# Shaping a minibinder against an MmcQ/YjbR family protein

A tryptophan on a loop, followed closely by a methionine, a lysine and a phenylalanine, is the most distinctive residue of this site. It belongs to the target, an MmcQ/YjbR family DNA-binding protein from Oscillospiraceae. All structures and outcomes here are computed, and none has been confirmed by experiment.

Target sequence: MDFRSPDRDAVLNHAEEAFGDQPEYLWMKFPRDAVLRHRDNAKWYALVLEVPRCKVGLEGEGMVDILDVKCDPILIGSLLHERGFRPAYHMNKANWITILLDGSLPEDQVFDLLHLSFELTRKKR

Starting minibinder, 71 residues: DDDDDDEFEELIHLWVRLESADDREREAIIRELIRIIDELIRRHPNDPDFVEYLSALREELEDYLRSFRRQ

Predicted starting complex, target first:
């Protein structure tokens, strides 16, 4: 079974293909930080951030990409036992989780969590 | 209902408006964004990385105001 781990481009391309959402780069101070929002209600469901490795508990110098998604608190508790996940960076830690885009997680798992965040933030009828 | 991310959502929403704002609205939007950032900093005193991030965004907005005046 082939192992593939997504980088930031794979995540952003997947959001475009699956949801039709283009990333928005709002901040000149952080030009690589991207926001994903629903087209219909403008509610955001993901951030793709570039952060120092040390800020997310990784060894070595330099930067790493992360993906913040909204996540059910029970699932967060389970995922934080796995190496590729961290308490949410910048976002509230009860409802968001940080996914490392460092090569450690399989693509299917990352995309599944992105889809769950999309559904959790979708306008309800 | 998730009240903790409402202020950041408002920050994003209003920042998107700033990028298309005309000259009449721009300063008012910037000042509102600074107010939101200051509130976020006040409500997250135990998250120094977030405070540093927000402070950098605040500085960007102050730079906008300064460049606007230089024109």
């Amino acid at each position: 079974m082939d192992f593939r781990s997504p980088d930031r481009d794979a995540v952003l391309n997947h959001a475009e293909e699956a949801f039709g959402d283009q990333p928005e780069y709002l901040w000149m101070k952080f030009p690589r930080d991207a926001v994903l929002r629903h087209r219909d209600n403008a509610k955001w469901y993901a951030l793709v951030l570039e952060v120092p490795r040390c800020k997310v508990g990784l060894e070595g110098e330099g930067m790493v990409d992360i993906l913040d998604v909204k996540c059910d608190p029970i699932l967060i508790g389970s995922l934080l036992h796995e190496r590729g996940f961290r308490p949410a960076y910048h976002m509230n830690k009860a409802n968001w989780i940080t996914i490392l885009l460092d090569g450690s997680l399989p693509e299917d798992q990352v995309f599944d969590l992105l889809h769950l965040s999309f559904e959790l933030t979708r306008k309800k009828r | 209902d998730d009240d903790d991310d409402d202020e950041f959502e408002e920050l994003i929403h209003l920042w998107v408006r700033l990028e298309s704002a005309d000259d009449r609205e721009r300063e008012a939007i910037i000042r509102e964004l600074i107010r939101i950032i200051d509130e976020l900093i006040r409500r997250h005193p135990n998250d120094p990385d977030f405070v540093e991030y927000l402070s950098a965004l605040r500085e960007e907005l102050e730079d906008y105001l300064r460049s606007f005046r230089r024109q």

The binder meets the target mainly through its first and third helices. Every edit is made to the binder, and each trial is compared with the current lead, the best design up to that point.

## Trial 1

Is p.Ala56Lys/p.Leu57Thr an improvement over the starting design? No, it is predicted to be a large step backward. On helix 3, binder Ala56 rests against target Phe30, and binder Leu57 against target Trp27 and Phe30. The variant has no reliably modelled position on the target. A long charged side chain and a small polar one probably suit these rings poorly, though neither edit can be blamed alone.

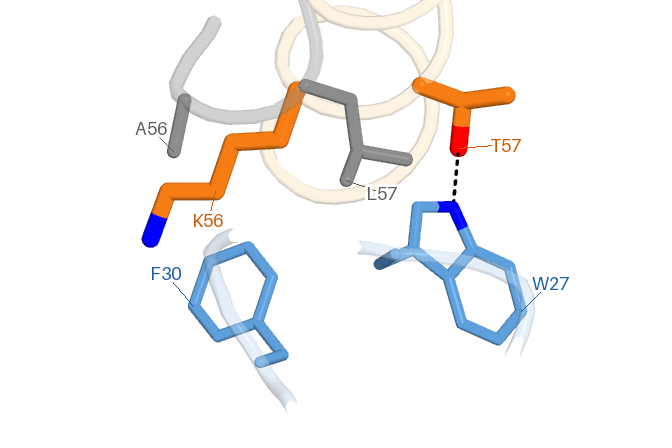
The p.Ala56Lys/p.Leu57Thr edits beside target Trp27 and Phe30, with old side chains gray, new ones orange and target residues blue. In every panel, a dashed line is a polar contact in that particular model; the text counts only contacts that most of the models share.

## Trial 2

Is p.Glu60Tyr worth synthesizing for tighter binding? No, it is expected to bind far worse. Binder Glu60, on helix 3, lies along target Trp27, Met28 and Lys29 and hydrogen bonds to the backbone of the latter two. With tyrosine, the binder cannot be placed with confidence. A carboxylate can accept hydrogen bonds from neighboring backbone amides, an arrangement that a bulky phenol is unlikely to reproduce.

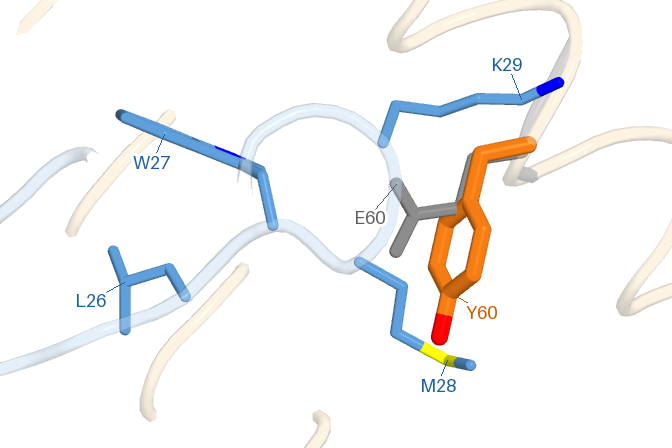
The p.Glu60Tyr variant laid onto the earlier design's pose, near target Trp27, Met28 and Lys29.

## Trial 3

What is the predicted effect of p.Glu19Lys/p.Glu39Arg on binding? Improvement. On helix 1, binder Glu19 only grazes target Tyr25 and Leu26, whereas the lysine settles against that leucine, perhaps through its longer hydrocarbon stem. Binder position 39, on helix 2, makes no lasting contact in either form. Elsewhere, binder Glu9 and His13 gain contact with target Lys43 and Ala42, respectively. The credit cannot be divided, and both edits carry forward.

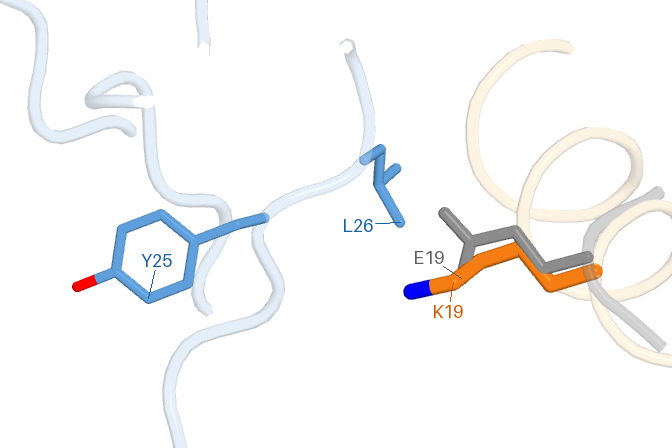
The p.Glu19Lys edit beside target Tyr25 and Leu26.

## Trial 4

Does p.Glu9Gln/p.Phe50Leu improve on the current lead? Yes, predicted binding improves, and both edits are kept. On helix 1, binder Gln9 still touches target Lys43 and Trp44, but trades glutamate's salt bridge to the lysine for a hydrogen bond to the tryptophan's backbone. An amide can donate as well as accept, which may suit this loop.

On helix 3, binder Leu50 meets target His90 as phenylalanine does. Contacts of binder Phe8 with target Leu47 and binder Tyr64 with target Met28 drop away. Either edit could account for the gain.

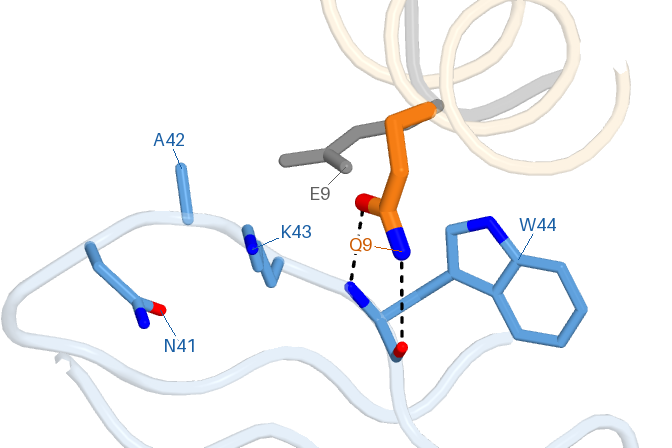
The p.Glu9Gln edit beside target Ala42, Lys43 and Trp44.

## Trial 5

Is p.His13Asp worth making if tighter binding is the goal? Likely yes: it is predicted to bind better and becomes the current lead. Binder His13, on helix 1, only brushes target Ala42, and the aspartate has similarly faint contact with target Arg37 and Ala42. Binder Gln9, however, gains a hydrogen bond to the backbone of target Ala42. The benefit may be indirect, or may come from placing negative charge near the arginine.

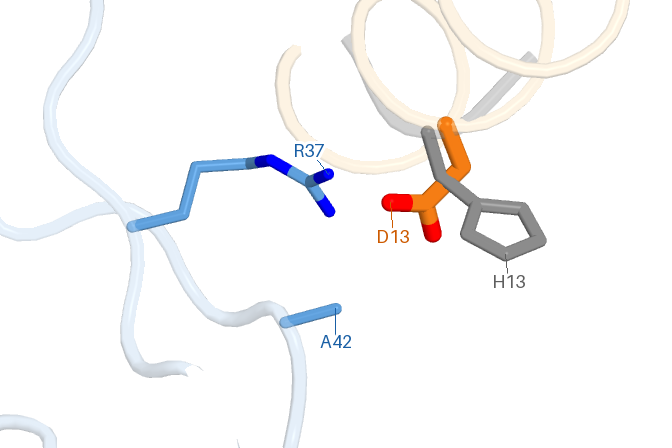
The p.His13Asp edit near target Arg37 and Ala42.

## Trial 6

What change in binding is expected from p.Asp5Glu/p.Asp49Asn? None. Binder Asp5, on helix 1, touches target Trp44, pairs with target Lys70 and hydrogen bonds to target Trp96. Glutamate keeps all this, lies against Trp96 and adds a salt bridge to target Lys43.

On helix 3, binder Asn49 replaces a salt bridge to target Lys55 with a hydrogen bond to its backbone, while binder Glu52 pairs with the lysine. Target His90 gains binder Phe8 and loses binder Tyr53. These changes may cancel, and neither edit is kept.

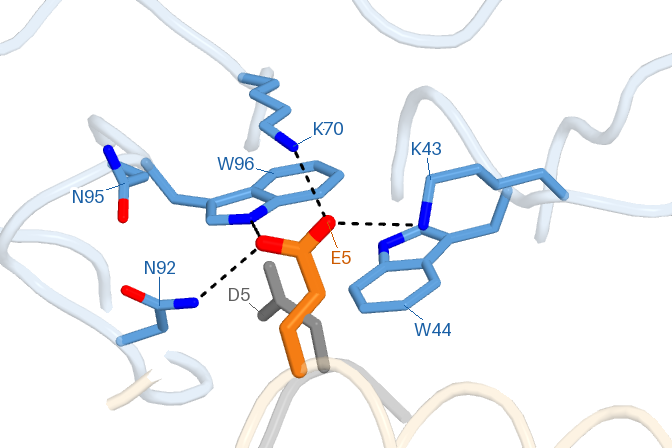
The p.Asp5Glu edit among target Lys43, Trp44, Lys70 and Trp96.

## Trial 7

Is p.Asp49Asn/p.Ala56Pro an improvement over the current lead? No, it is modelled as a step backward. Binder Asn49 again bonds to the backbone of target Lys55, and binder Pro56 keeps alanine's contacts with target Lys29 and Phe30, so the contacts explain little. Proline lacks the amide hydrogen that a helix relies on and may strain helix 3, although this pair does not isolate it.

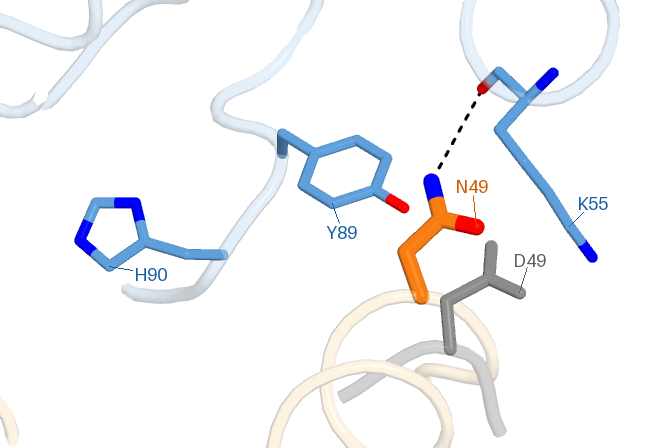
The p.Asp49Asn edit beside target Lys55, Tyr89 and His90.

## Trial 8

Would p.Leu50Phe/p.Glu60Tyr be worth synthesizing? No, its predicted binding is far worse. Binder position 50 touches target His90 either way. Binder Tyr60, though, reaches only target Met28 and makes none of glutamate's backbone hydrogen bonds. Binder Tyr53 also parts from target Trp27, and binder Glu59 loses its salt bridge with target Lys29. Given trial 2, the new tyrosine is the likelier cause.

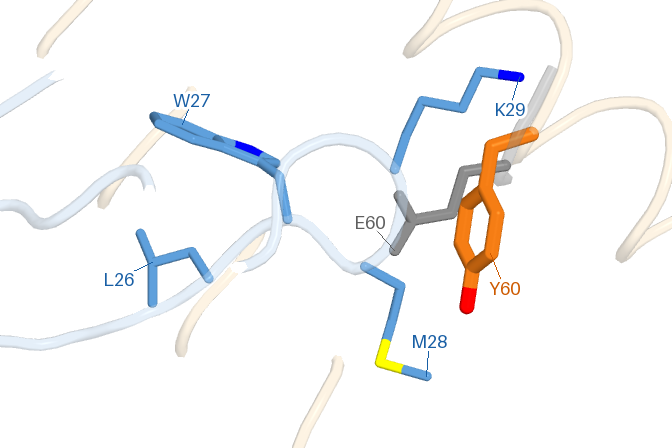
The p.Glu60Tyr edit beside target Leu26, Trp27, Met28 and Lys29.

## Trial 9

What verdict describes the computed effect of p.Trp15Phe on binding? None. Binder Trp15, on helix 1, leans on target Leu26 and Trp27 and hydrogen bonds to the leucine's backbone. Phenylalanine keeps both neighbors but has no donor for that bond. The ring's nonpolar contact therefore seems sufficient here. The current lead retains tryptophan.

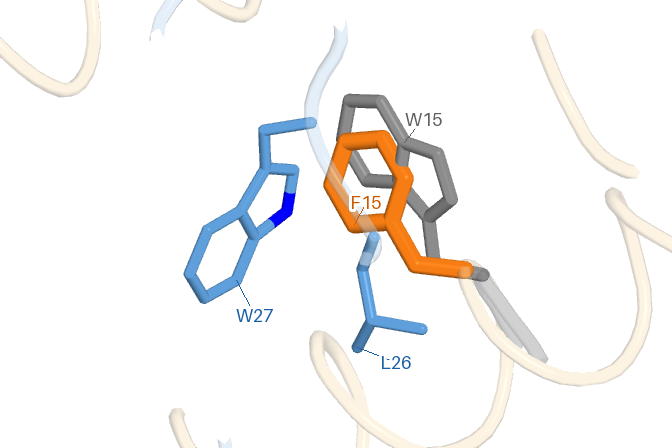
The p.Trp15Phe edit beside target Leu26 and Trp27.

## Trial 10

Does p.Trp15Phe/p.Asp63Glu improve binding? No, it is predicted to be on par, and the pair is set aside. Binder Phe15 behaves as before, while binder position 63, on helix 3, has no persistent target contact with either acid. Binder Glu60 slips away from target Trp27 at no evident cost, which suggests that its backbone hydrogen bonds matter more.

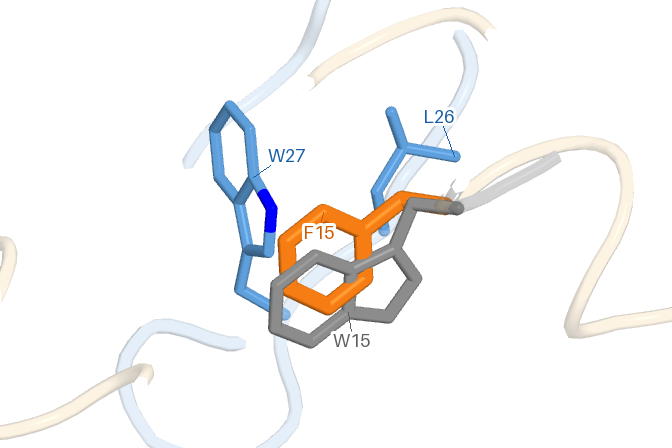
The p.Trp15Phe edit with target Leu26 and Trp27.

## Trial 11

Is p.Trp15Phe/p.Asp49Asn worth making for a tighter complex? Probably not, since computed binding looks unchanged. Binder Phe15 again lacks the bond to target Leu26. Binder Asn49 stays against target Lys55 and Tyr89, with a hydrogen bond to the lysine in place of the salt bridge. Binder Glu52 once more pairs with that lysine and may compensate for the missing charge. Neither edit goes forward.

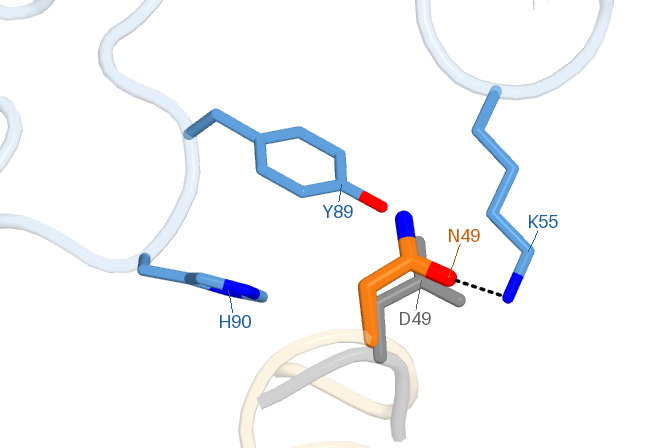
The p.Asp49Asn edit near target Lys55, Tyr89 and His90.

## Trial 12

In brief, what is the predicted binding consequence of p.Asp49Asn/p.Tyr53Met? Steep decline. Binder Tyr53, on helix 3, nestles among target Trp27, Phe30 and His90 and hydrogen bonds to target Asp33. The variant yields no trustworthy arrangement of the complex. Because binder Asn49 is tolerated in trials 6 and 11, suspicion falls on methionine, whose flexible chain offers no flat face to these rings.

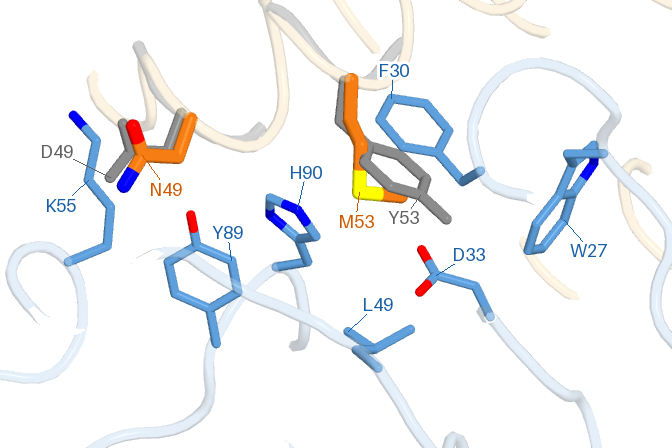
The p.Asp49Asn/p.Tyr53Met variant laid onto the earlier design's pose, near target Trp27, Phe30, Asp33, Lys55 and His90.

## Trial 13

Is p.Glu60Tyr alone an improvement on the current lead? No, it is a large predicted step backward. Binder Tyr60 touches just target Met28, and the backbone hydrogen bonds to target Met28 and Lys29 vanish. As in trial 8, binder Tyr53 loses target Trp27 and binder Glu59 loses its salt bridge. This single edit is thus enough to disturb its neighbors on helix 3 in the model.

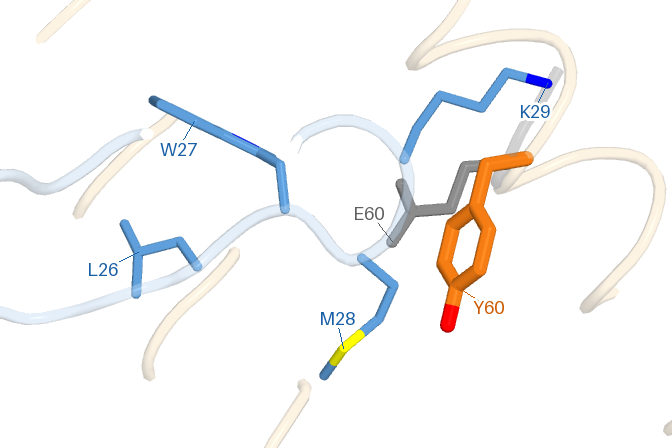
The p.Glu60Tyr edit against the target loop from Leu26 to Lys29.

## Trial 14

Does p.Gln9Asn merit synthesis as a tighter binder? No, it is expected to bind worse. Binder Gln9 hydrogen bonds to the backbone of both target Ala42 and Trp44. Asparagine, one methylene shorter, keeps only the bond to Trp44, so reach probably matters. Farther along helix 1, binder Ile12 replaces binder Trp15 in resting against target Leu26.

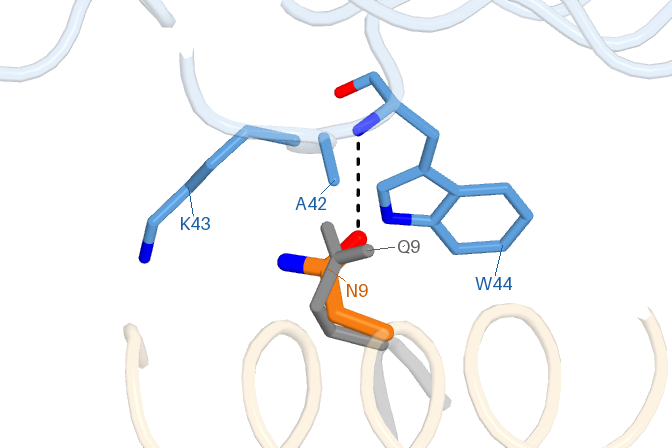
The p.Gln9Asn edit beside target Ala42, Lys43 and Trp44.

## Trial 15

Put briefly, what does p.Asp49Asn/p.Tyr53Arg mean for modelled binding? Sharp decline. No dependable placement emerges, so the new contacts are unknown. Arginine at binder position 53 could in principle pair with target Asp33, but it removes the ring that lies among target Trp27, Phe30 and His90. As with methionine, that loss is a likelier cause than the accompanying asparagine.

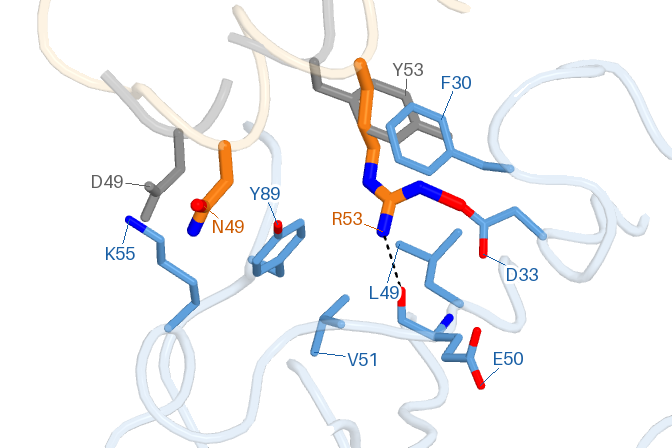
The p.Asp49Asn/p.Tyr53Arg edits with target Phe30, Asp33, Lys55 and Tyr89.

## Trial 16

Is p.Val16Ala/p.Tyr53Phe better than the current lead? No, predicted binding is on par, and the edits are not adopted. Binder Phe53 keeps the contacts with target Trp27, Phe30 and His90 but loses the hydrogen bond to target Asp33. On helix 1, binder Val16 rests on target Leu26, which the smaller alanine only skims. Unless the edits offset each other, both the hydroxyl and the valine's bulk appear dispensable.

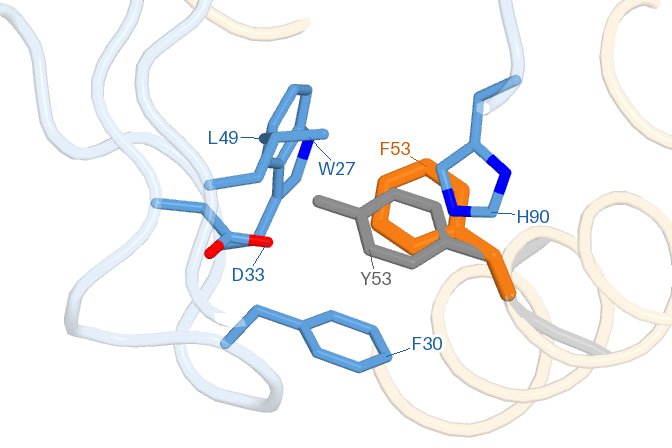
The p.Tyr53Phe edit among target Trp27, Phe30, Asp33 and His90.

## Trial 17

Is p.Gln9Asn/p.Trp15Phe worth synthesizing? No, weaker binding is predicted. Binder Asn9 holds on to target Trp44 but loses target Ala42 and Lys43, and binder Phe15 gives up the bond to target Leu26. A new hydrogen bond from binder Asp4 to target Asn92 does not make up the difference. The single edits in trials 9 and 14 point to the shortened amide as the cause.

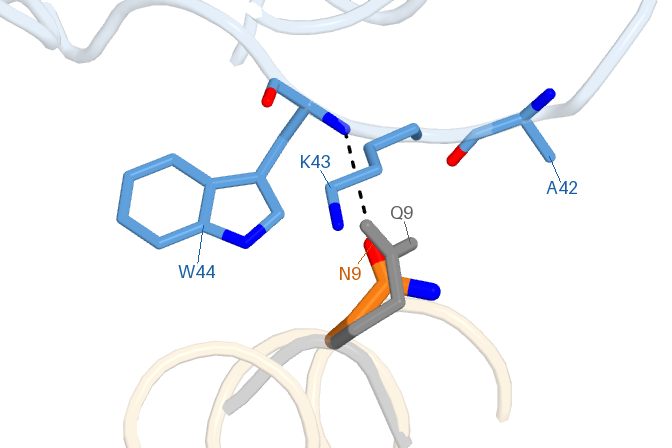
The p.Gln9Asn edit near target Ala42, Lys43 and Trp44.

## Trial 18

What is the computed binding consequence of p.Phe8Leu? Decline. Binder Phe8, on helix 1, spans a hydrophobic patch formed by target Trp44, Leu47 and Met91. The new leucine reaches the tryptophan and methionine but misses target Leu47. Although still nonpolar, it probably fills this space less completely than the ring.

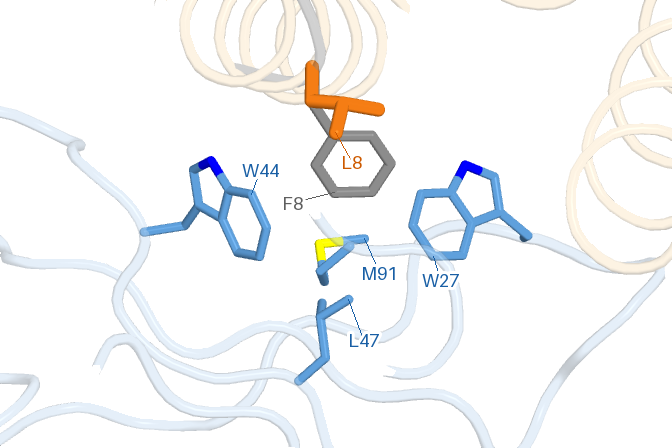
The p.Phe8Leu edit among target Trp27, Trp44, Leu47 and Met91.

## Which design is best overall?

It is the design from trial 5, carrying p.Glu9Gln/p.His13Asp/p.Glu19Lys/p.Glu39Arg/p.Phe50Leu. It is predicted to bind far better than the start, and its interface is modelled with confidence.

Final sequence: DDDDDDEFQELIDLWVRLKSADDREREAIIRELIRIIDRLIRRHPNDPDLVEYLSALREELEDYLRSFRRQ

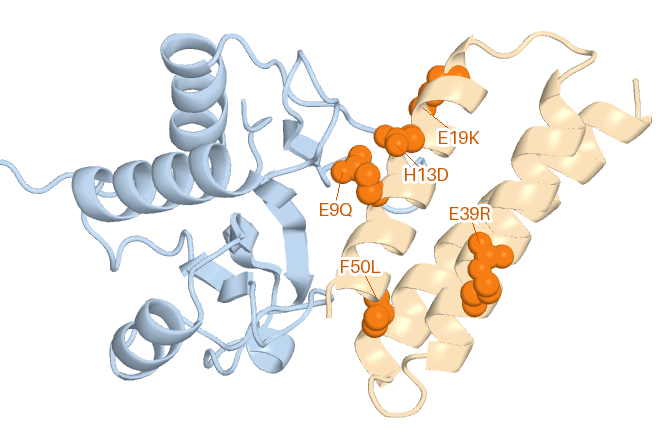
The whole final complex, with the target pale blue, the binder pale orange and side chains that differ from the start as orange spheres.

## What does this target want from a binder?

On binder helix 1, the predictions favor phenylalanine over leucine at position 8, and at position 9 a glutamine long enough to reach the backbone of target Ala42 and Trp44. Aspartate is preferred to histidine at binder position 13. An acid at binder position 5 pairs with target Lys70 and binder Ile12 covers target Val35 and Trp44, though the need for either is untested. Binder position 15 accepts tryptophan or phenylalanine.

On binder helix 3, they favor an aromatic ring at position 53, among target Trp27, Phe30 and His90, and glutamate at position 60 for the backbone of target Met28 and Lys29. The nonpolar pair of binder Ala56 and Leu57 seems best retained, while binder position 49 appears to tolerate asparagine.

The predictions argue against tyrosine at binder position 60 and smaller side chains at 8 or 9. Paired edits also warn against methionine or arginine at 53, proline at 56, and a polar pair at 56 and 57.